# Side-chain requirements of an antibody interface with FliT

The target is the flagellar protein FliT from Eubacteriales, or possibly one domain of it. Its site is largely helical, with an adjoining loop, and mixes hydrophobic and charged side chains. The binder is an antibody Fv, numbered sequentially along each chain shown. All structures are computational models, and all effects on binding are predicted from them rather than measured.

Target: MIELANKYKDISLDIINKLKNKDIEEINELLDIRQNILDDVTNSKQFKDILLKENILNIDETIKSLVKEQIESKKEEIKEHNRSKKASMSYINIGKENLNIFNKKV

Starting design: VH: QVQLQQPGTELVNPGASLKMSCKTSGYPFRSMFLHWVKQTPGQGLEWIGAILIRLDIISYSQKFKGKATLTTDTSSSTAYMQLSSLTSEDSAVYYCARMAGRDDHYWGQGTSVTVSS VL: QIVLTQSPSSLAVSVGEKVTLSCKSSQSLFDEDNGKDRLAWYQQKSGRSPKLLLHWASTRQSGVPDRFTGSGSGTDFTLTISSVKAEDLAVYYCQQHNLEPLTFGGGTKLEIK

Backbone model:
């Protein structure tokens, strides 16, 4: 239980680092791992209580803020792209329900 | 498509150890818990344990601690279960399964283990 | 550990009949944080691996026909097959994912007359 919570926190911090550095590879996989842990973990109240003691809510809010910044940056990039009439850029798939730790969706 | 490939049949001697494989394919299987389940006639389905392949996190049923050992080979996307000190009570069908997440759940076809002839 | 008790242990019905299978848990399976019950239903045909029908007590897996529905909460759960087909010949298992060890019910064998 504690080992899983520590690794959940470590993944969450890695997502923050990747978002800050605009290194968006693996972010969707890391978010999927987080969600799969939340779906599979037994005694989910005890697990989430451990995460709360590790300040996970502030970490999640930081992730949400950085995801919003990434989305807004892509919207501006697409708006500029459409003026030049070039092909659309691919979107990264961030901000899905994988950011929900307490039955709240992102 | 996600697939879990297991060997079909293993015939082994009492007292030996057996390491059986579950080869995974499809995206991305190693980000989820992989479960192992024993099925015997009359006793039904029993959970052995689970491993989160990417993070190498392992959980065992107390009944199977010391009997079963779960490992992975990330480079080949293969999970392994080793059964030690085999007896006739270990004769069963053993499944690997993905039993969690938002995607479809998947079960291997099972490995039929027969201890002693 | 959580004990799951399924009833009946077996039954035989004609094609087109409605069947109701029971699964009772020794402890509540309700997950307050997710607002759902941690129960799954599996179908196992002879010589095959189990196939997931429902998870979260009532959420139907993709590709599972509408005639399979799940209901109940807490400790009492039901799988209903609204109009049985010949292909529904199988053993049906419930399984809890609330506490380790994960446990399965003893199964209900459905036979077609």
């Amino acid at each position: 239980m504690i080992e899983l919570a520590n690794k959940y926190k470590d993944i969450s911090l890695d997502i923050i680092n990747k978002l800050k550095n605009k290194d968006i590879e693996e972010i969707n996989e890391l978010l999927d791992i987080r969600q799969n842990i939340l779906d599979d973990v037994t005694n989910s109240k005890q697990f989430k209580d451990i995460l709360l003691k590790e300040n996970i809510l502030n970490i999640d809010e930081t992730i949400k803020s950085l995801v919003k910044e990434q989305i807004e940056s892509k919207k501006e990039e697409i708006k500029e792209h459409n003026r030049s009439k070039k092909a659309s850029m691919s979107y990264i798939n961030i901000g899905k329900e994988n950011l929900n730790i307490f039955n709240k969706k992102v | 498509q996600v697939q879990l490939q297991q060997p079909g049949t293993e015939l082994v001697n009492p007292g030996a150890s057996l390491k059986m494989s579950c080869k995974t394919s499809g995206y991305p299987f190693r980000s989820m818990f992989l479960h192992w389940v024993k099925q015997t006639p009359g006793q039904g389905l029993e959970w052995i344990g689970a491993i989160l392949i990417r993070l190498d996190i392992i959980s065992y049923s107390q009944k199977f601690k010391g009997k079963a050992t779960l490992t992975t080979d990330t480079s080949s996307s293969t999970a392994y279960m080793q059964l030690s000190s085999l007896t006739s009570e270990d004769s069963a069908v053993y499944y690997c399964a993905r039993m969690a997440g938002r995607d479809d759940h998947y079960w291997g076809q099972g490995t039929s283990v027969t201890v002693s002839s | 550990q959580i004990v799951l008790t399924q009833s009946p242990s077996s039954l035989a019905v004609s094609v087109g009949e409605k069947v109701t299978l029971s699964c009772k848990s020794s402890q509540s399976l309700f997950d307050e944080d997710n607002g759902k019950d941690r129960l799954a239903w599996y179908q196992q045909k002879s010589g095959r691996s189990p196939k997931l029908l429902l998870h979260w007590a009532s959420t139907r897996q993709s590709g599972v026909p509408d005639r399979f529905t799940g209901s109940g909460s807490g400790t009492d759960f039901t799988l209903t097959i609204s109009s049985v087909k010949a292909e529904d010949l199988a053993v049906y298992y419930c399984q809890q994912h609330n506490l380790e060890p994960l446990t399965f019910g003893g199964g209900t064998k459905l036979e077609i007359k």

Initially, VH covers the target's hydrophobic Leu4, Ile33 and Ile37 and forms salt bridges with Glu26 and Glu29, while VL follows the stretch from Asp39 to Lys48. Binder residues are marked VH or VL throughout; unmarked residues belong to FliT. Each mutant is built on and compared with the baseline, the best design so far.

## CDR-H1, CDR-H2 and the VL loops

When introduced into this binder, VH Y27L impairs predicted binding. The CDR-H1 tyrosine only grazes Asp32, and leucine makes no lasting contact. VH Phe33 also loses its packing against Leu4, so the tyrosine may act indirectly, by supporting the shape of the loop.

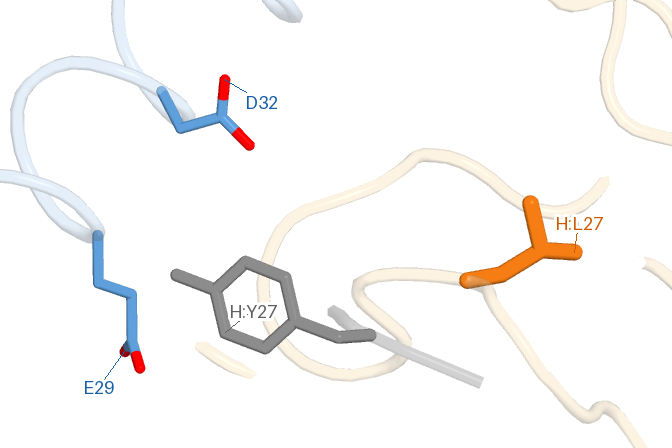
VH Y27L near Glu29 and Asp32, with the old side chain gray, the new one orange and target residues blue. These views use one predicted model apiece and draw its polar contacts as dashes; the text follows the consensus of the predictions, so the two can differ.

If we introduce VH R54H with VL E100V/L102Q, we see far looser predicted binding. In the baseline, VH Arg54 pairs with Glu26 and rests on Ile33, while VL Glu100 lies against Thr42, which VL Leu102 just reaches. The mutant cannot be placed reliably. A shorter, mostly neutral histidine would plausibly forfeit the salt bridge, but the three effects are not separated.

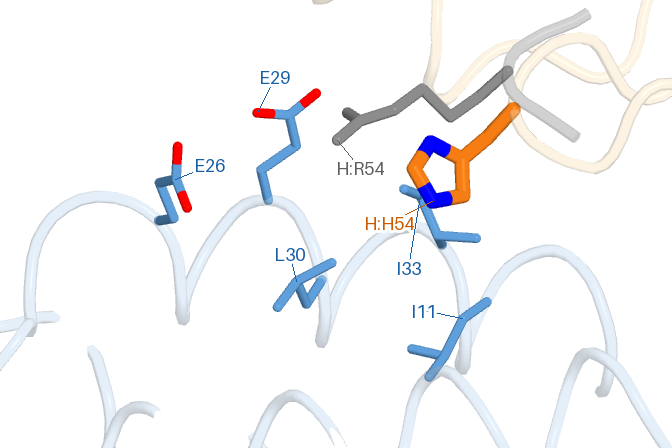
VH R54H with Glu26, Glu29 and Ile33 of the target.

The modelled grip of the VL D33V/R38G/H97D mutant loosens. VL Val33 spreads across Ser44, Lys45 and Lys48, but the hydrogen bonds from VL Arg38 and VL His97 to the backbone of Asp39, Asp40 and Val41 disappear. Their loss, together with added negative charge beside an acidic stretch, probably outweighs the new packing.

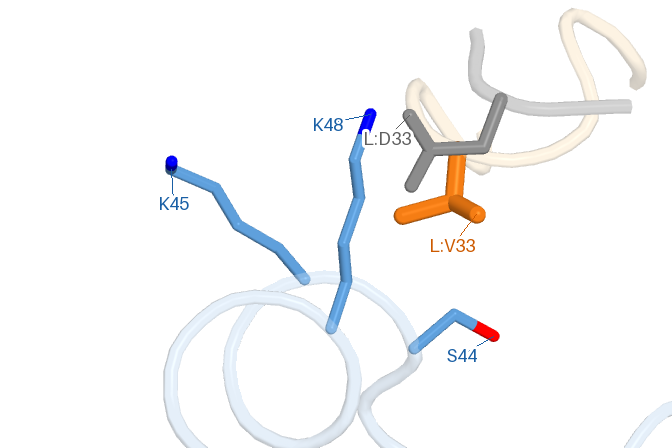
VL D33V beside Ser44, Lys45 and Lys48.

Against the target, the VH L55R form is predicted to perform far worse than the baseline. This CDR-H2 leucine lies against Lys7 and Ile33 and makes a backbone hydrogen bond to Lys7. No dependable arrangement emerges with arginine, whose positive charge presumably fits poorly on a hydrophobic surface next to a lysine.

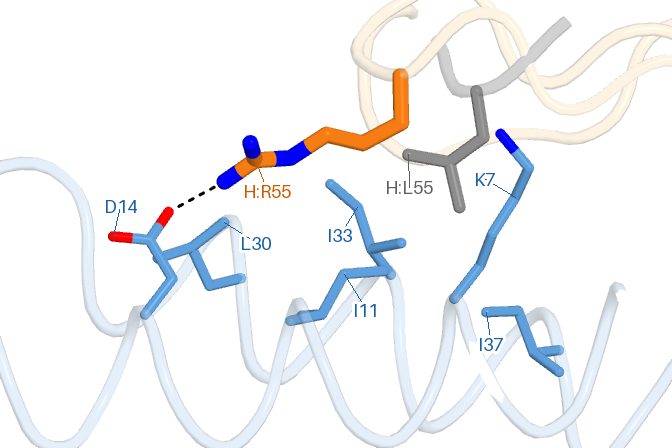
VH L55R among Lys7, Ile11, Ile33 and Ile37.

Introducing VH R54D/D56G/G101R severely impairs computed binding and leaves the position of the Fv uncertain. Before replacement, VH Asp56 has no persistent contact and VH Gly101 only brushes Asp39 and Asp40. Charge reversal at VH Arg54, the partner of Glu26, is a likely cause, although this mutant does not isolate it.

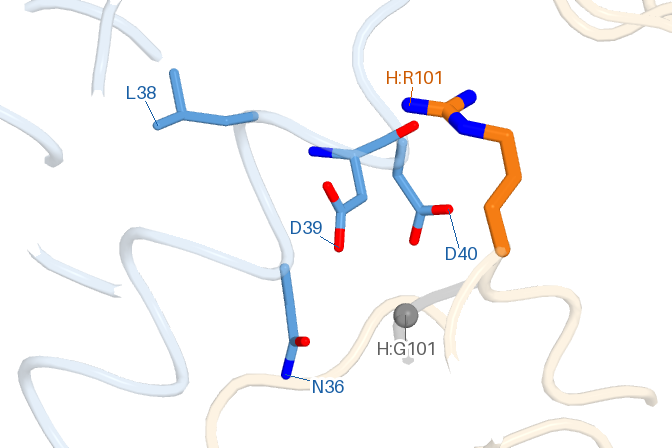
VH G101R near Asn36, Leu38, Asp39 and Asp40, with the mutant laid onto the baseline's pose.

With VH F33K, we see much looser binding in the prediction. The CDR-H1 phenylalanine spans Leu4, Ile37 and Asp40, whereas the lysine mutant yields no trustworthy complex. Lysine could in principle pair with Asp40, but a flexible, charged chain appears to be no substitute for the ring's broad nonpolar face.

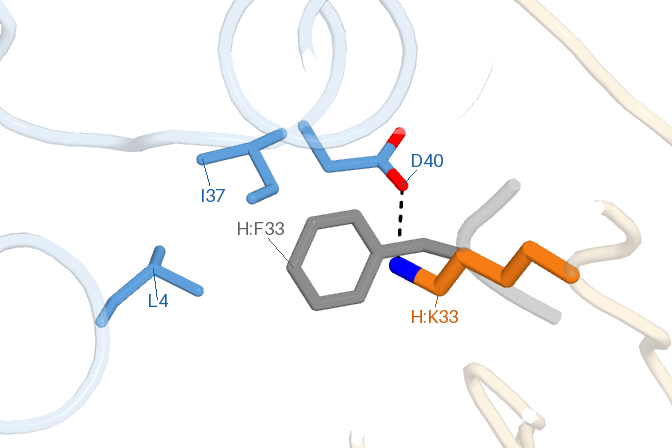
VH F33K facing Leu4, Ile37 and Asp40.

The predicted grip of the VL N34M mutant neither tightens nor loosens. The CDR-L1 asparagine has only marginal contact with Ser44, Lys48 and Asn103, and methionine merely skims Lys48. VL His97 loses its hydrogen bond to Asp40 without evident cost. The replacement is not kept.

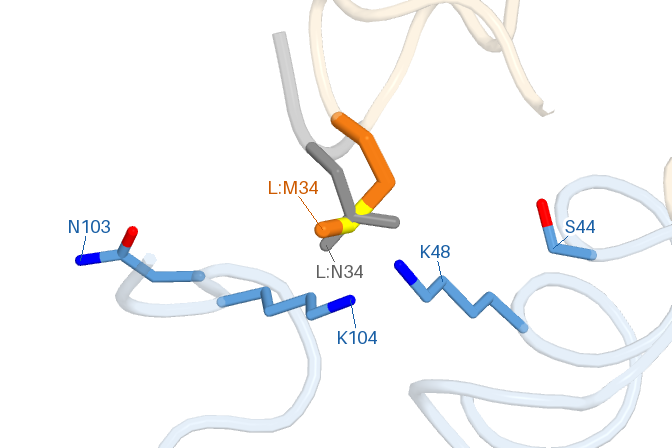
VL N34M near Ser44, Lys48, Asn103 and Lys104.

The VL H97K form performs worse than the baseline in the models. In CDR-L3, histidine lies against Asp40 and hydrogen-bonds to its backbone. Lysine exchanges both contacts for a salt bridge with the same residue, and VH Phe33 parts from Leu4. Close fit seems to matter more here than charge pairing. The starting design remains the baseline.

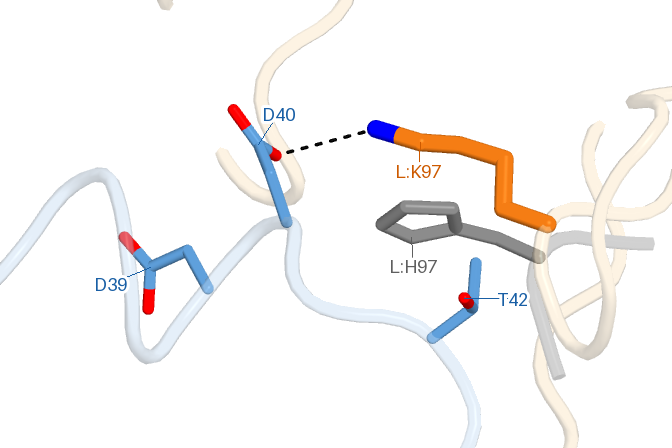
VL H97K beside Asp39, Asp40 and Thr42.

## The VH loops on the helical surface

When introduced together, VH I57F/G101R improve predicted binding. In CDR-H2, phenylalanine retains the isoleucine's packing against Leu4 and Lys7 and extends it to Glu3. In CDR-H3, arginine reaches where glycine cannot, lying along Asp39 and donating hydrogen bonds to the backbone of Leu38 and Asp39. Either or both may account for the gain, and both enter the baseline. The result also suggests that G101R alone does not explain the outcome of VH R54D/D56G/G101R.

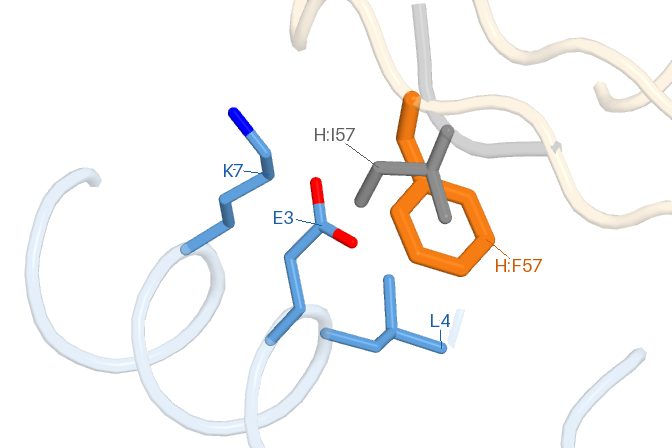
VH I57F with Glu3, Leu4 and Lys7.

If we introduce VH F33T/L52R with VL N98S, we see looser computed binding. The small threonine gives up the ring's contacts, and VH Arg52 meets Leu4 where leucine covered Ile37. VL Ser98 lacks the backbone hydrogen bond to Asn43, and VH Ser31 disengages from Ile33 and Asn36. The losses are too dispersed to assign to one replacement.

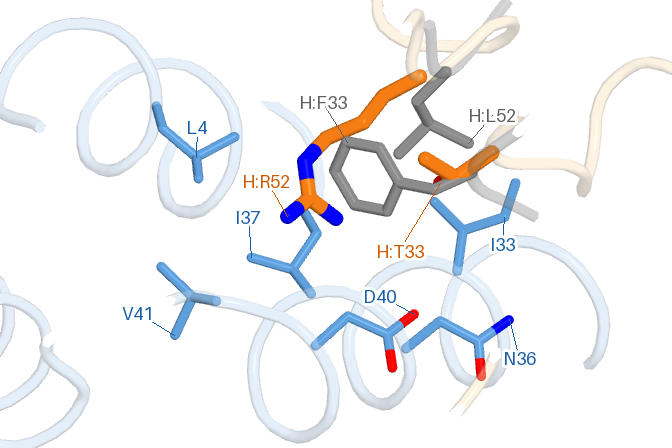
VH F33T/L52R near Leu4, Ile33, Ile37 and Asp40.

The modelled grip of the VH L55I mutant tightens. Isoleucine preserves the backbone hydrogen bond to Lys7 and the packing against Lys7 and Ile11, though not against Ile33 and Ile37 in this model. Elsewhere, VH His35 gains a hydrogen bond to Asp40. The local contacts do not explain the improvement, but the different branching may subtly reseat the Fv. This replacement is carried forward.

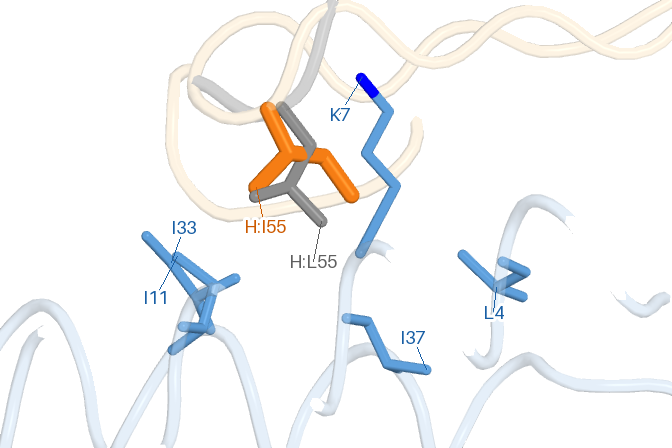
VH L55I among Leu4, Lys7, Ile11, Ile33 and Ile37.

## CDR-L1 and the contacts around Asn36 and Asp39

Against the target, the VL D33N form is predicted to perform on a par with the baseline. Aspartate hydrogen-bonds to Ser44 and the Lys45 backbone and touches Lys45 and Lys48, whereas asparagine concentrates its bonding and packing on Ser44. Negative charge thus appears dispensable despite the nearby lysines. The baseline is unchanged.

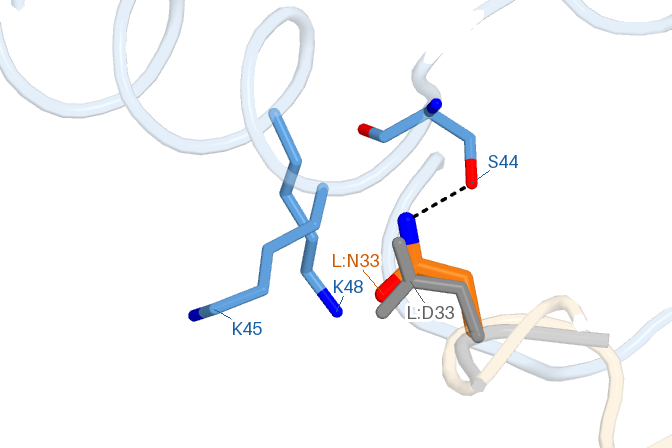
VL D33N beside Ser44, Lys45 and Lys48.

In this binder, VH S31W/R101K with VL N98G greatly impairs predicted binding. Tryptophan adds contacts with Glu29, but VH Lys101 keeps only the packing against Asp39, losing arginine's salt bridge and its bonds to the target backbone. VL Gly98 loses the backbone bond to Asn43, and the pairing of VH Arg54 with Glu26 breaks. Lysine may be unable to reproduce arginine's spread of hydrogen-bond donors, though any of the replacements could contribute.

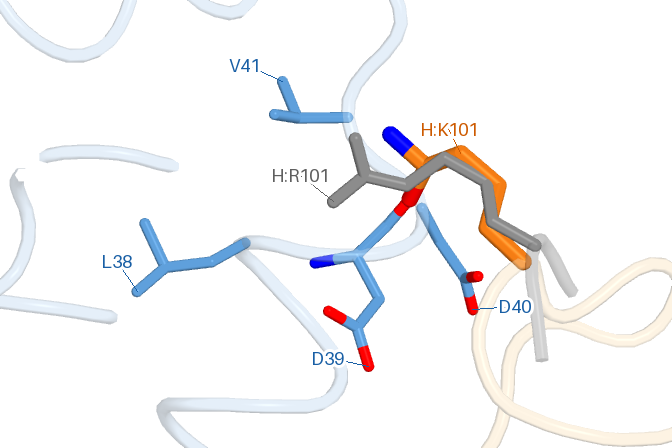
VH R101K with Leu38, Asp39, Asp40 and Val41.

If we introduce VH F33W, the models show looser binding. Tryptophan still meets Leu4 and Asp40 but exchanges Ile37 for packing and a hydrogen bond at Asn36. The bonds from VH His35 to Asp40 and from VH Arg101 to Leu38 also vanish, suggesting that the larger ring disturbs a site well matched to phenylalanine.

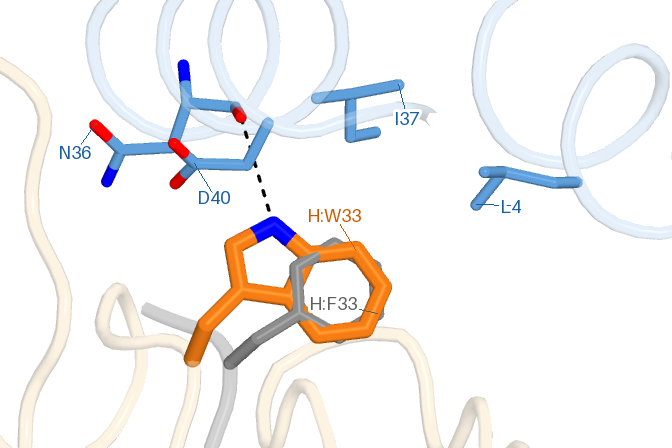
VH F33W facing Leu4, Asn36, Ile37 and Asp40.

The computed grip of the mutant combining VH M32Y with VL D33V/N34Y tightens. VH Tyr32 settles against Asn36, which methionine hardly reaches. VL Val33 gives up aspartate's hydrogen bonds but lies against Ser44 and Lys45, while VL Tyr34 turns a glancing contact with Ser44 into packing and bonds to the Leu38 backbone. VL Arg38 also gains a bond to Ser44. The tyrosines plausibly fill underused space, but no contribution is isolated, and all three replacements join the baseline.

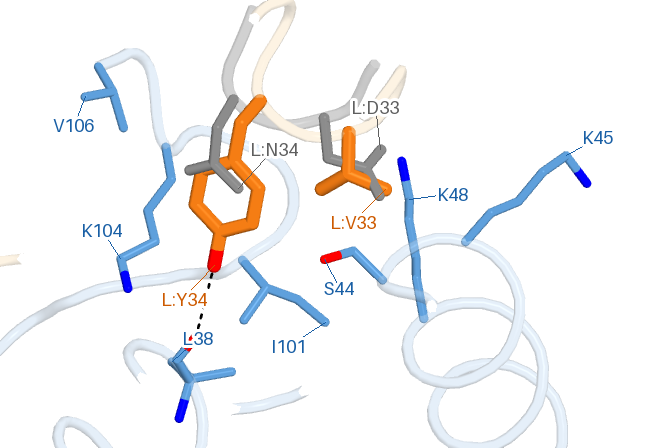
VL D33V/N34Y near Leu38, Ser44, Lys45 and Lys48.

The VL E32G form performs about as well as the baseline in the prediction. Glutamate rests against Lys45, and glycine makes no sustained contact, so this CDR-L1 side chain seems to add little. The replacement is not adopted.

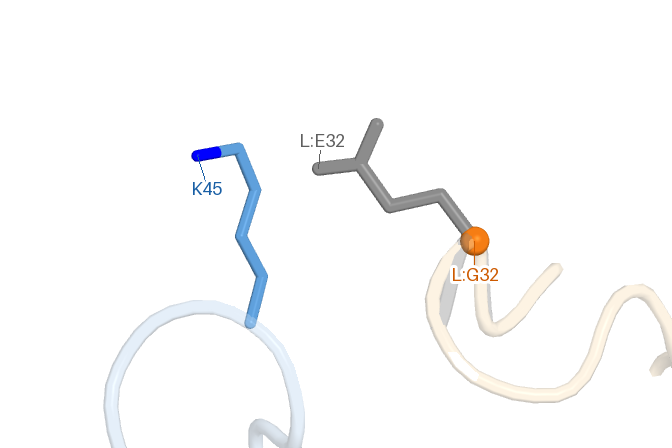
VL E32G beside Lys45.

When introduced into this binder, VH S31N/R102N has no appreciable effect on predicted binding. VH Asn31 keeps serine's contacts with Glu29, Ile33 and Asn36 and adds packing against Glu29. VH Asn102 loses arginine's packing against Gln35 and Asp39 and its salt bridge to the latter. Either these contacts matter little or the replacements offset each other, and the baseline stands.

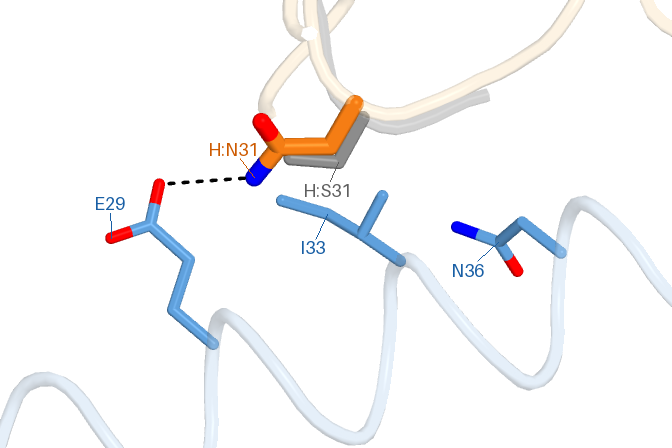
VH S31N with Glu29, Ile33 and Asn36.

If we introduce VH S31N/D56G/R102N, we see steady predicted binding. VH Asn31 behaves as before, and VH Gly56, like the aspartate it replaces, only skirts Glu3 and Lys7. Here VH Asn102 hydrogen-bonds to Asp39 and VH Arg101 takes over the salt bridge, which may compensate for the missing arginine. These replacements are not retained.

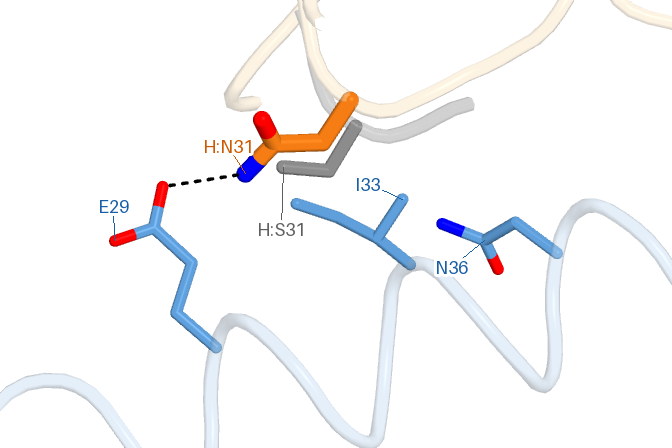
VH S31N in the triple mutant, with Glu29, Ile33 and Asn36.

## The interface as a whole

The best design carries VH M32Y/L55I/I57F/G101R and VL D33V/N34Y. Its interface is modelled with confidence, and it is predicted to bind far better than the starting design.

Final design: VH: QVQLQQPGTELVNPGASLKMSCKTSGYPFRSYFLHWVKQTPGQGLEWIGAILIRIDFISYSQKFKGKATLTTDTSSSTAYMQLSSLTSEDSAVYYCARMARRDDHYWGQGTSVTVSS VL: QIVLTQSPSSLAVSVGEKVTLSCKSSQSLFDEVYGKDRLAWYQQKSGRSPKLLLHWASTRQSGVPDRFTGSGSGTDFTLTISSVKAEDLAVYYCQQHNLEPLTFGGGTKLEIK

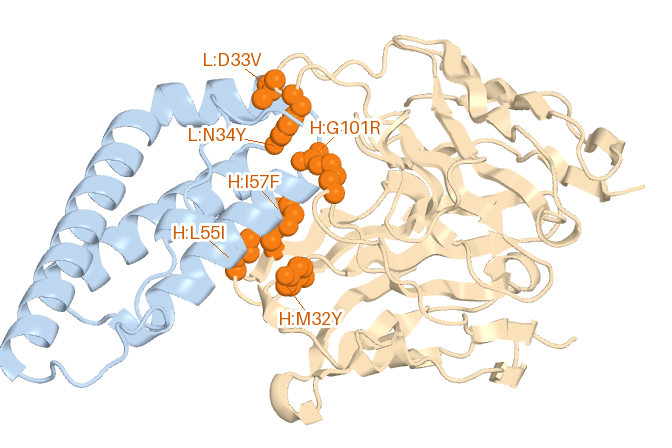
The final complex, with FliT pale blue, the binder pale orange and side chains that differ from the start as orange spheres.

On the hydrophobic surface of FliT, the predictions favor closely fitted nonpolar side chains: phenylalanine at VH 33 over Leu4 and Ile37, and isoleucine at VH 55 beside Lys7 and Ile11. Around it they favor retaining VH Arg54 opposite Glu26, and supplying hydrogen-bond donors to the backbone from Leu38 to Val41, as VH Arg101, VL Arg38 and VL His97 do. Aromatic residues at VH 32, VH 57 and VL 34 also appear suitable, although the evidence for them, as for these arginines, comes from combined replacements.

VL 32 and VL 33 appear more permissive, as do VH 31, 56 and 102 in the asparagine and glycine combinations examined. The predictions argue against positive charge at VH 33 or VH 55, a larger ring at VH 33, and trading the close fit of VL His97 for a salt bridge.